Our target is a DUF1367 domain-containing protein.

Target sequence: MKLYVQKQLNGSLVPCHNSDWEKAKKLKPNNEYLVEIKQPRNIKFHRKFFALINMLFDNQEQYKNIERLRKDLIIEAGYYDEWVDLNGEIKREAKSVSFAKMSEMEFSELYSRVVDVIVQYFHFDKQDIIDNVEQYF

Starting nanobody, numbered sequentially along the chain: QVQLQESGGGLVQPGGSLRLSCAASGFTFSDYTMRWYRQAPGEEREFVAFIIGTGTYTNYADSVKGRFTISRDNGKNTLYLQMNSLKPEDTAVYFCVATRLGEPDSWGQGTQVTVSS

A model of the two together, with the target as the first chain:
């Protein structure tokens, strides 16, 4: 299990984003867990990407689950695995995105594709998206 | 209701070219990501290419990169696939597919492409 956490001023570690909170729900209260903590090499990419997703989620009403919105955007940006199921239907699953291993060019491509998907499906102005993401940094 | 009609298939010799068209109606064309899939006899359907509604991104299967070009004309509600340097392994029924988040894929009937000497 991997999730992003942040240390509060009181010293506790809490999940960073809704997707991390959903993962944390799988942990049983009052149980002991061994945890290894890493600081990601490209934390700025992670922060910028999730700022975009959070901004979008707060400004639309179609999606009620932010993790589903994130995954659907990644699929539509072309970052998915595909298979044919037992009924003969095409199924698509979002790839796991590793910001720690991305170059600046790879991240810029992912981010740009996701912005264009947002414009396509939610009809936002592209510059308004860029301007509003700063509120979520 | 989404309606998709492919055309432009046929018989062509290896090294030849074809241009497929897909006429779309019954939906706002620019809101949909458009895709080409193909299916050879006895095989599963295989991804060929997609183009998003804005037209700013395209993606291709490795087997067709550099030979095929997907495009769309949102003014004519038409999707295209320019196929160059055709090979016998490109022989298949080619399907136009319209996709939108949260909706089932909508498929055309397909058009046959046969590459044979």
């Amino acid at each position: 299990m991997k999730l992003y956490v942040q240390k509060q001023l009181n010293g506790s570690l809490v999940p960073c984003h809704n997707s991390d909170w959903e993962k944390a729900k799988k942990l049983k209260p009052n149980n002991e867990y061994l945890v290894e903590i890493k600081q990601p090499r490209n934390i700025k990419f992670h922060r910028k990407f999730f700022a975009l997703i959070n901004m979008l989620f707060d400004n639309q009403e179609q999606y009620k689950n932010i993790e589903r919105l994130r995954k659907d955007l990644i699929i539509e940006a072309g970052y998915y695995d595909e298979w044919v199921d037992l009924n003969g239907e095409i199924k698509r699953e979002a790839k796991s995105v590793s910001f720690a291993k991305m170059s600046e060019m790879e991240f810029s491509e992912l981010y740009s594709r996701v912005v264009d998907v947002i414009v396509q499906y939610f009809h936002f102005d592209k510059q308004d998206i860029i301007d509003n993401v700063e509120q979520y940094f | 209701q989404v309606q998709l009609q492919e055309s432009g298939g046929g018989l062509v010799q290896p090294g030849g070219s074809l241009r497929l068209s897909c006429a779309a109606s019954g939906f706002t064309f620019s809101d949909y990501t458009m895709r080409w899939y193909r299916q050879a006899p006895g095989e599963e359907r295989e991804f060929v290419a997609f183009i998003i509604g804005t037209g700013t991104y395209t993606n291709y299967a490795d087997s067709v990169k550099g030979r095929f070009t997907i495009s769309r004309d949102n003014g004519k509600n038409t999707l295209y696939l320019q196929m160059n340097s055709l090979k016998p392994e490109d022989t298949a029924v080619y399907f136009c597919v319209a996709t939108r988040l949260g909706e089932p894929d909508s498929w055309g009937q397909g058009t046959q492409v046969t590459v044979s000497s």

Every structure and binding outcome here is computed, and none has been measured.

## Trial 1: G53R

We begin in the binder's CDR2, where Gly53 hydrogen-bonds through its backbone to the target's Gln120. Predicted binding verdict for G53R: much worse. The variant has no reliable pose, perhaps because a long side chain cannot fit so close to the target helix. The starting design remains our reference.

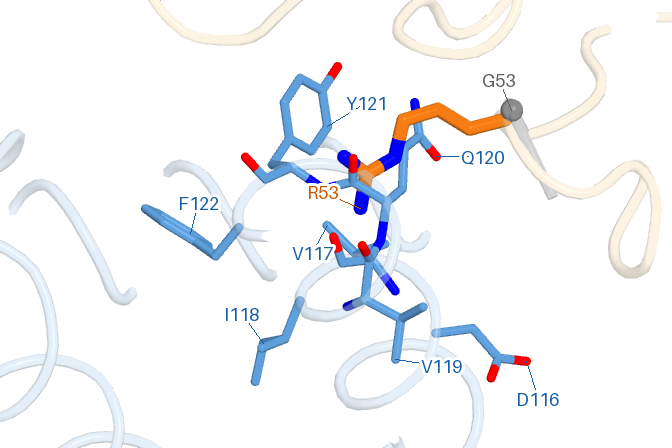
G53R on the reference pose, near target Gln120 and Tyr121, with the old side chain gray, the new orange and target residues blue. These views use one predicted model apiece and draw its polar contacts as dashes; some don't hold up in repeat predictions, and the text doesn't count them.

## Trial 2: T56S

Nearby, binder Thr56 hydrogen-bonds to target Asp116. With T56S, predicted binding holds steady. Serine makes the same bond, so the methyl group seems dispensable. We keep the reference.

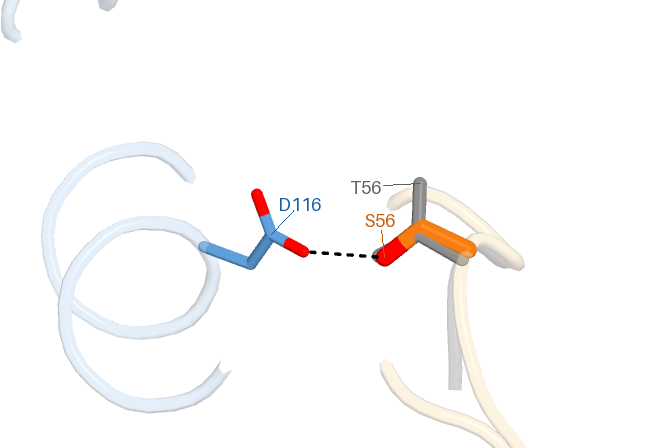
T56S beside target Asp116.

## Trial 3: D31Y

In CDR1, Asp31 hydrogen-bonds to the target's His123 and, through its backbone, to Gln120. The D31Y variant is modelled to engage the target less strongly than the reference. The backbone bond survives, but tyrosine now simply rests against His123. A bulky ring may suit this spot less than a compact polar group. We keep aspartate.

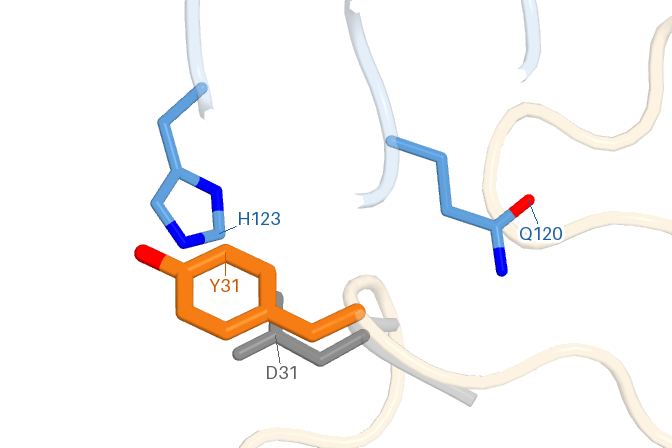
D31Y with target Gln120 and His123.

## Trial 4: Y57F

Back in CDR2, Tyr57 lies against the target's Arg113. For Y57F, we'd expect stronger binding than the reference's. Phenylalanine touches Ala77, Asp116 and Val117 as well as Arg113, and the binder's Asn59 and Thr58 backbone gain hydrogen bonds to that arginine. Without its hydroxyl, the ring probably settles more easily onto this partly nonpolar helical surface. This becomes our reference.

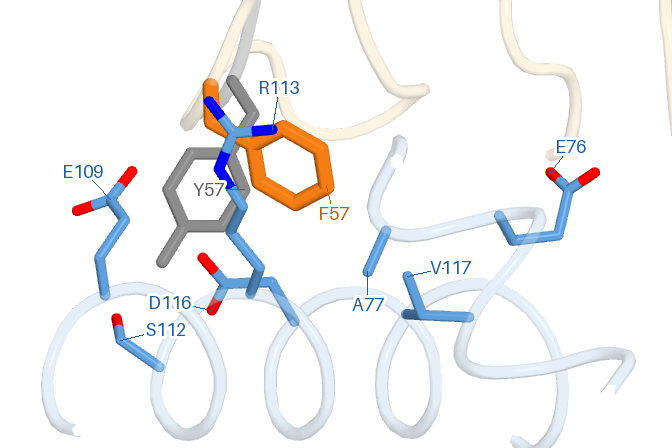
Y57F among target Ala77, Arg113, Asp116 and Val117.

## Trial 5: F57L

Now we change Phe57, with its contacts to target Ala77, Arg113, Asp116 and Val117. F57L versus the reference in predicted binding: advantage to the reference. Leucine retains only Ala77 and Arg113, and binder Thr56 loses its bond to Asp116. Being hydrophobic is apparently not enough; the ring's breadth seems to count. Phenylalanine stays.

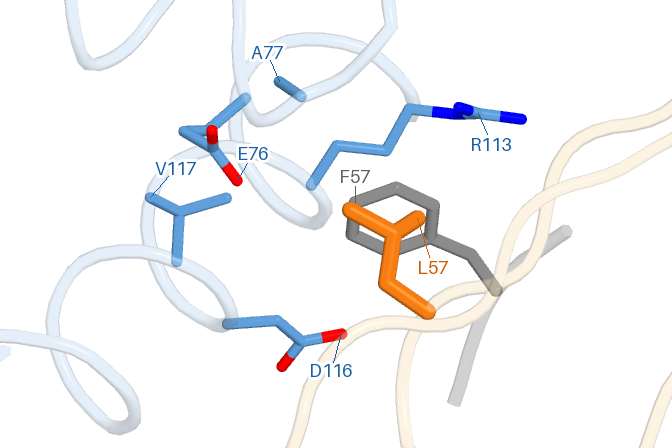
F57L with target Ala77, Arg113, Asp116 and Val117.

## Trial 6: I52V+N59S

Both mutations shorten CDR2 side chains. Ile52 leans on target Asp116 and Gln120, while Asn59 hydrogen-bonds to Arg113 and the Gly78 backbone. Computed binding verdict for I52V+N59S: much worse, so we drop both. Valine only grazes Glu76 and Gln120, serine finds no lasting partner, and binder Thr58 loses its backbone bond to Arg113. Both may be too short, though we cannot divide the blame.

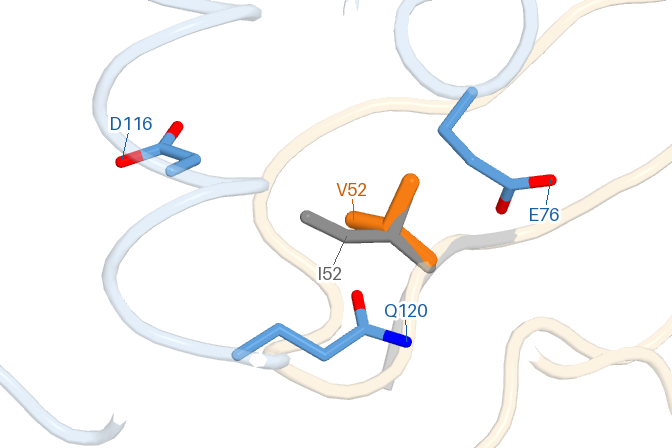
I52V near target Glu76, Asp116 and Gln120.

## Trial 7: T33R+F50R

Thr33 in CDR1 hydrogen-bonds to target Glu76 and Gln120, and Phe50 in CDR2 covers Gly78. With T33R+F50R, predicted binding weakens sharply, and no dependable pose emerges. Acidic Glu76 might seem to welcome arginine, but it already pairs with binder Arg35, and more long cations could crowd it. The reference stands.

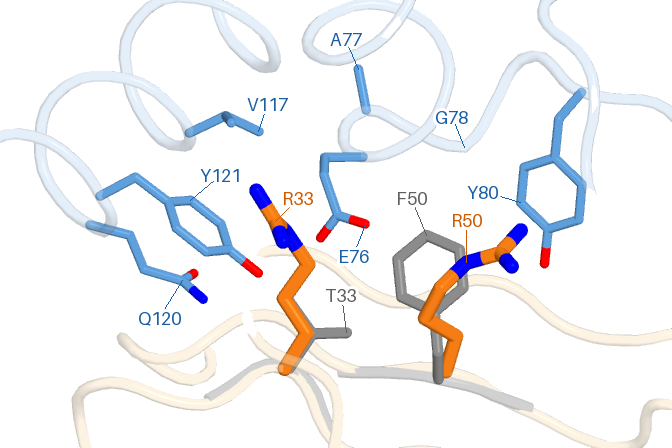
T33R+F50R on the reference pose, near target Glu76, Gly78 and Gln120.

## Trial 8: R100Y+P104K

Over in CDR3, Arg100 rests on the target's Tyr121, and Pro104 has no consistent contact. The R100Y+P104K variant is predicted to engage the target more strongly than the reference, and takes its place.

Tyr100 still lies against Tyr121, while Lys104 forms a salt bridge with target Glu89. The binder's Thr33 and Thr99 backbone gain hydrogen bonds to Tyr121. Its Leu101 picks up Tyr63, but gives up Glu76 and a backbone bond to Tyr121. Aromatic packing and the new charge pair could each help; the credit belongs to the two mutations together.

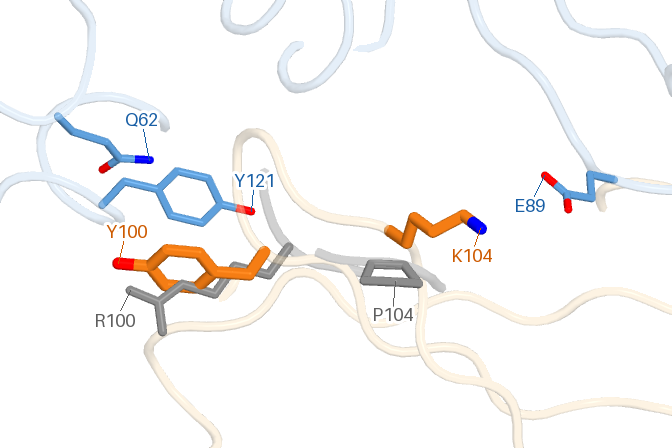
R100Y+P104K with target Glu89 and Tyr121.

## Trial 9: S30N+F57S

Ser30 in CDR1 just brushes target Gln120, while Phe57 fills the patch around Ala77 and Val117. For S30N+F57S, we'd expect far weaker binding than the reference's. There is no trustworthy pose to inspect. Losing the ring is a plausible cause, given the leucine result, but Asn30 could contribute. Neither is kept.

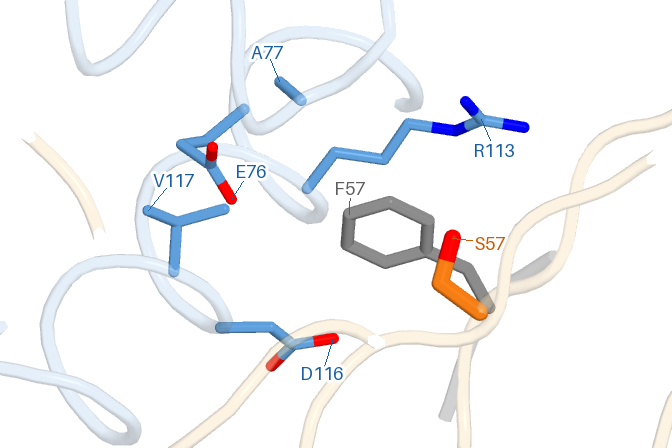
F57S on the reference pose, near target Ala77, Arg113 and Val117.

## Trial 10: D31N

In the current reference, binder Asp31 makes just its backbone bond to target Gln120. D31N versus the reference in predicted binding: about a tie. Asparagine preserves that bond and is similar in size, suggesting the negative charge matters little. We stay with aspartate.

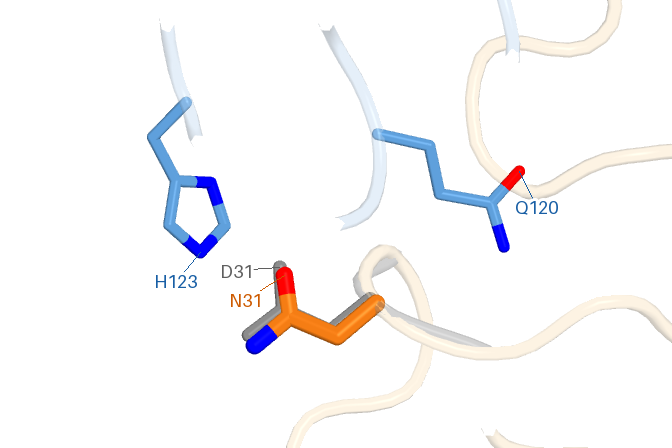
D31N beside target Gln120 and His123.

## Trial 11: Y32W+F57H

Tyr32 in CDR1 skims target Gln120, and Phe57 sits against Ala77, Arg113, Asp116 and Val117. Predicted binding verdict for Y32W+F57H: much worse, with no convincing pose. Histidine may be too small and polar for the patch, or tryptophan too bulky for its site. We retain the reference.

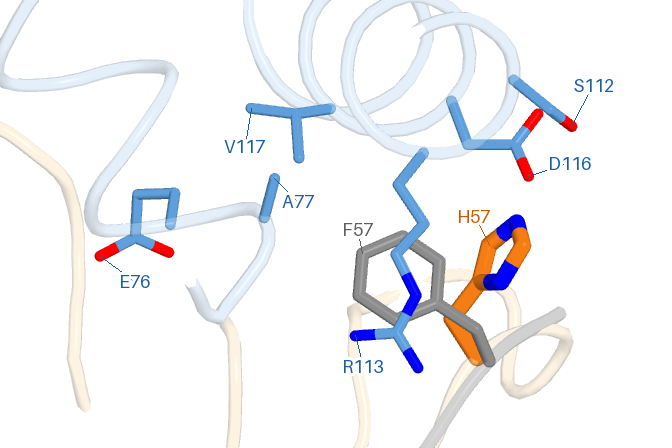
F57H on the reference pose, near target Ala77, Arg113 and Val117.

## Trial 12: F57Y+D105I

Here we restore the hydroxyl on the ring touching target Ala77 and Val117, and replace CDR3's Asp105, which forms a salt bridge with target Arg92. With F57Y+D105I, predicted binding falls steeply, and the pose is uncertain. Tyrosine already fared less well at 57, and isoleucine cannot pair with a charge, so both may hurt. We keep neither.

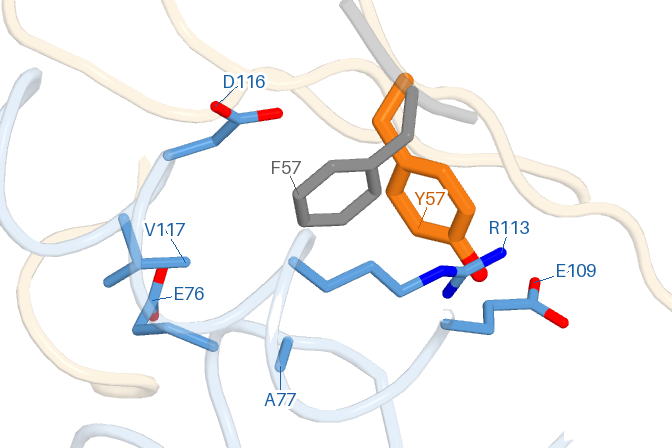
F57Y on the reference pose, near target Ala77, Arg113 and Val117.

## Trial 13: D31S+K104E

The binder's Asp31 backbone bonds to target Gln120, and its Lys104 pairs with Glu89. The D31S+K104E variant is modelled to engage the target far less strongly than the reference, without a credible pose. Glutamate facing Glu89 could turn attraction into repulsion, although serine's share is unknown. The reference is unchanged.

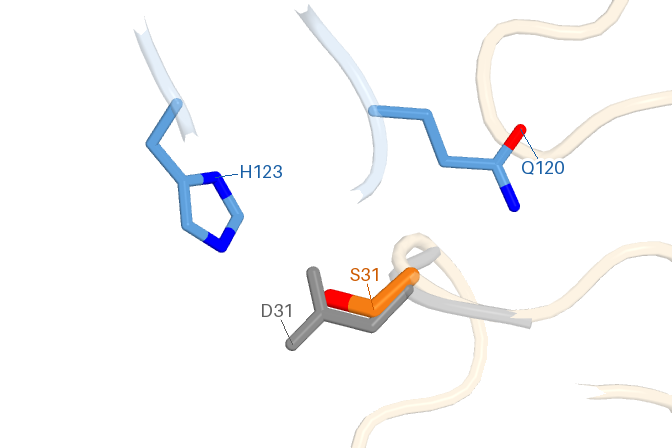
D31S on the reference pose, near target Gln120 and His123.

## Trial 14: G53I+Y100R

Binder Gly53 makes its backbone bond to target Gln120, and Tyr100 lies against Tyr121. For G53I+Y100R, we'd expect much weaker binding than the reference's. The placement is unreliable, as it was with arginine at 53, which again suggests limited room there. Removing the ring at 100 may add to the cost. Both are discarded.

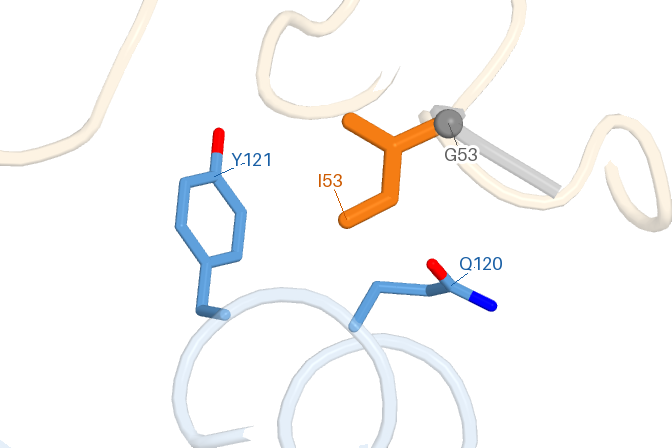
G53I near target Gln120 and Tyr121.

## Trial 15: T56I+Y100R

Binder Thr56 offers its hydroxyl to target Asp116, while Tyr100 contacts Tyr121. T56I+Y100R versus the reference in predicted binding: a large advantage to the reference, which we keep.

Isoleucine touches Asp116 but cannot hydrogen-bond through its side chain, and Arg100 still meets Tyr121. Binder Leu101 regains Glu76, yet three links to the target disappear: Thr33 to Gln120, Ile52 to Asp116, and the Thr99 backbone to Tyr121. Either mutation could be loosening the grip on this helix.

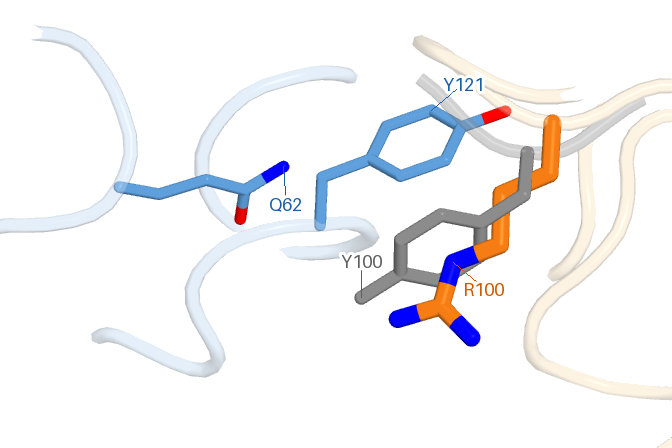
Y100R with target Gln62 and Tyr121.

## Trial 16: R35I+I52R

Binder Arg35 forms a salt bridge with target Glu76, hydrogen-bonds to Tyr80, and lies against Arg92 despite their like charges. Ile52 touches Asp116. Computed binding verdict for R35I+I52R: much worse, with no secure pose. Losing Arg35's polar partnerships may outweigh any relief from repulsion, and arginine may not fit at 52. The reference stays.

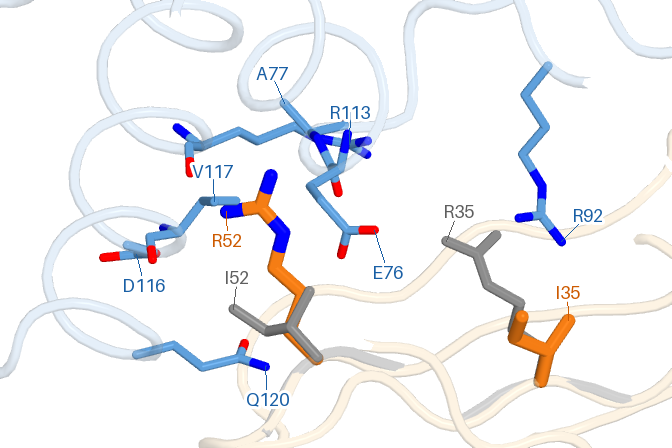
R35I+I52R on the reference pose, near target Glu76, Arg92 and Asp116.

## What the predictions favor

The best design carries Y57F+R100Y+P104K. It has a confidently modelled interface and is predicted to bind far better than our starting nanobody.

Final sequence: QVQLQESGGGLVQPGGSLRLSCAASGFTFSDYTMRWYRQAPGEEREFVAFIIGTGTFTNYADSVKGRFTISRDNGKNTLYLQMNSLKPEDTAVYFCVATYLGEKDSWGQGTQVTVSS

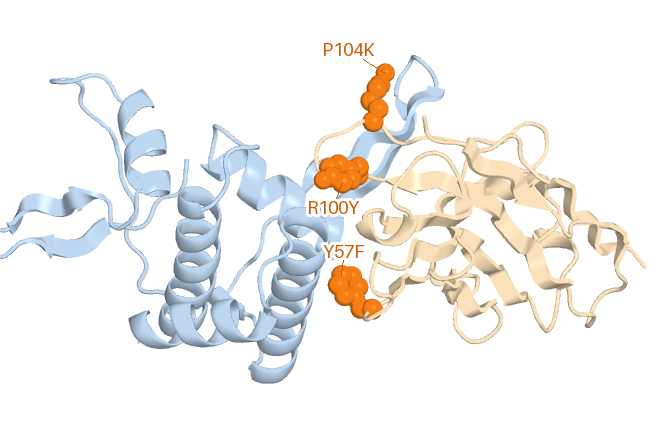
The final complex, with the target pale blue, the binder pale orange and the changed side chains as orange spheres.

On the target's helices, the predictions favor phenylalanine at binder position 57, over tyrosine or leucine, to cover Ala77, Arg113, Asp116 and Val117. Around it, they favor retaining glycine at 53, a small hydroxyl side chain at 56, and Ile52 and Asn59. Position 31 accepts aspartate or asparagine. Target Tyr121 gathers the binder's Thr33, Thr99, Tyr100 and Leu101, with tyrosine at 100 favored in combination with Lys104.

Elsewhere, the models favor complementary charges: binder Arg35 with target Glu76, Lys104 with Glu89, and Asp105 with Arg92. Framework residues Tyr37, Glu44, Arg45 and Trp107 also meet the target's strands, though no trial varies them.

The predictions argue against bulk at 31 or 53, smaller or more polar residues at 57, extra arginines at 33, 50 or 52, and breaking those salt bridges. Many of these warnings come from paired mutations, so they are less certain for any one position.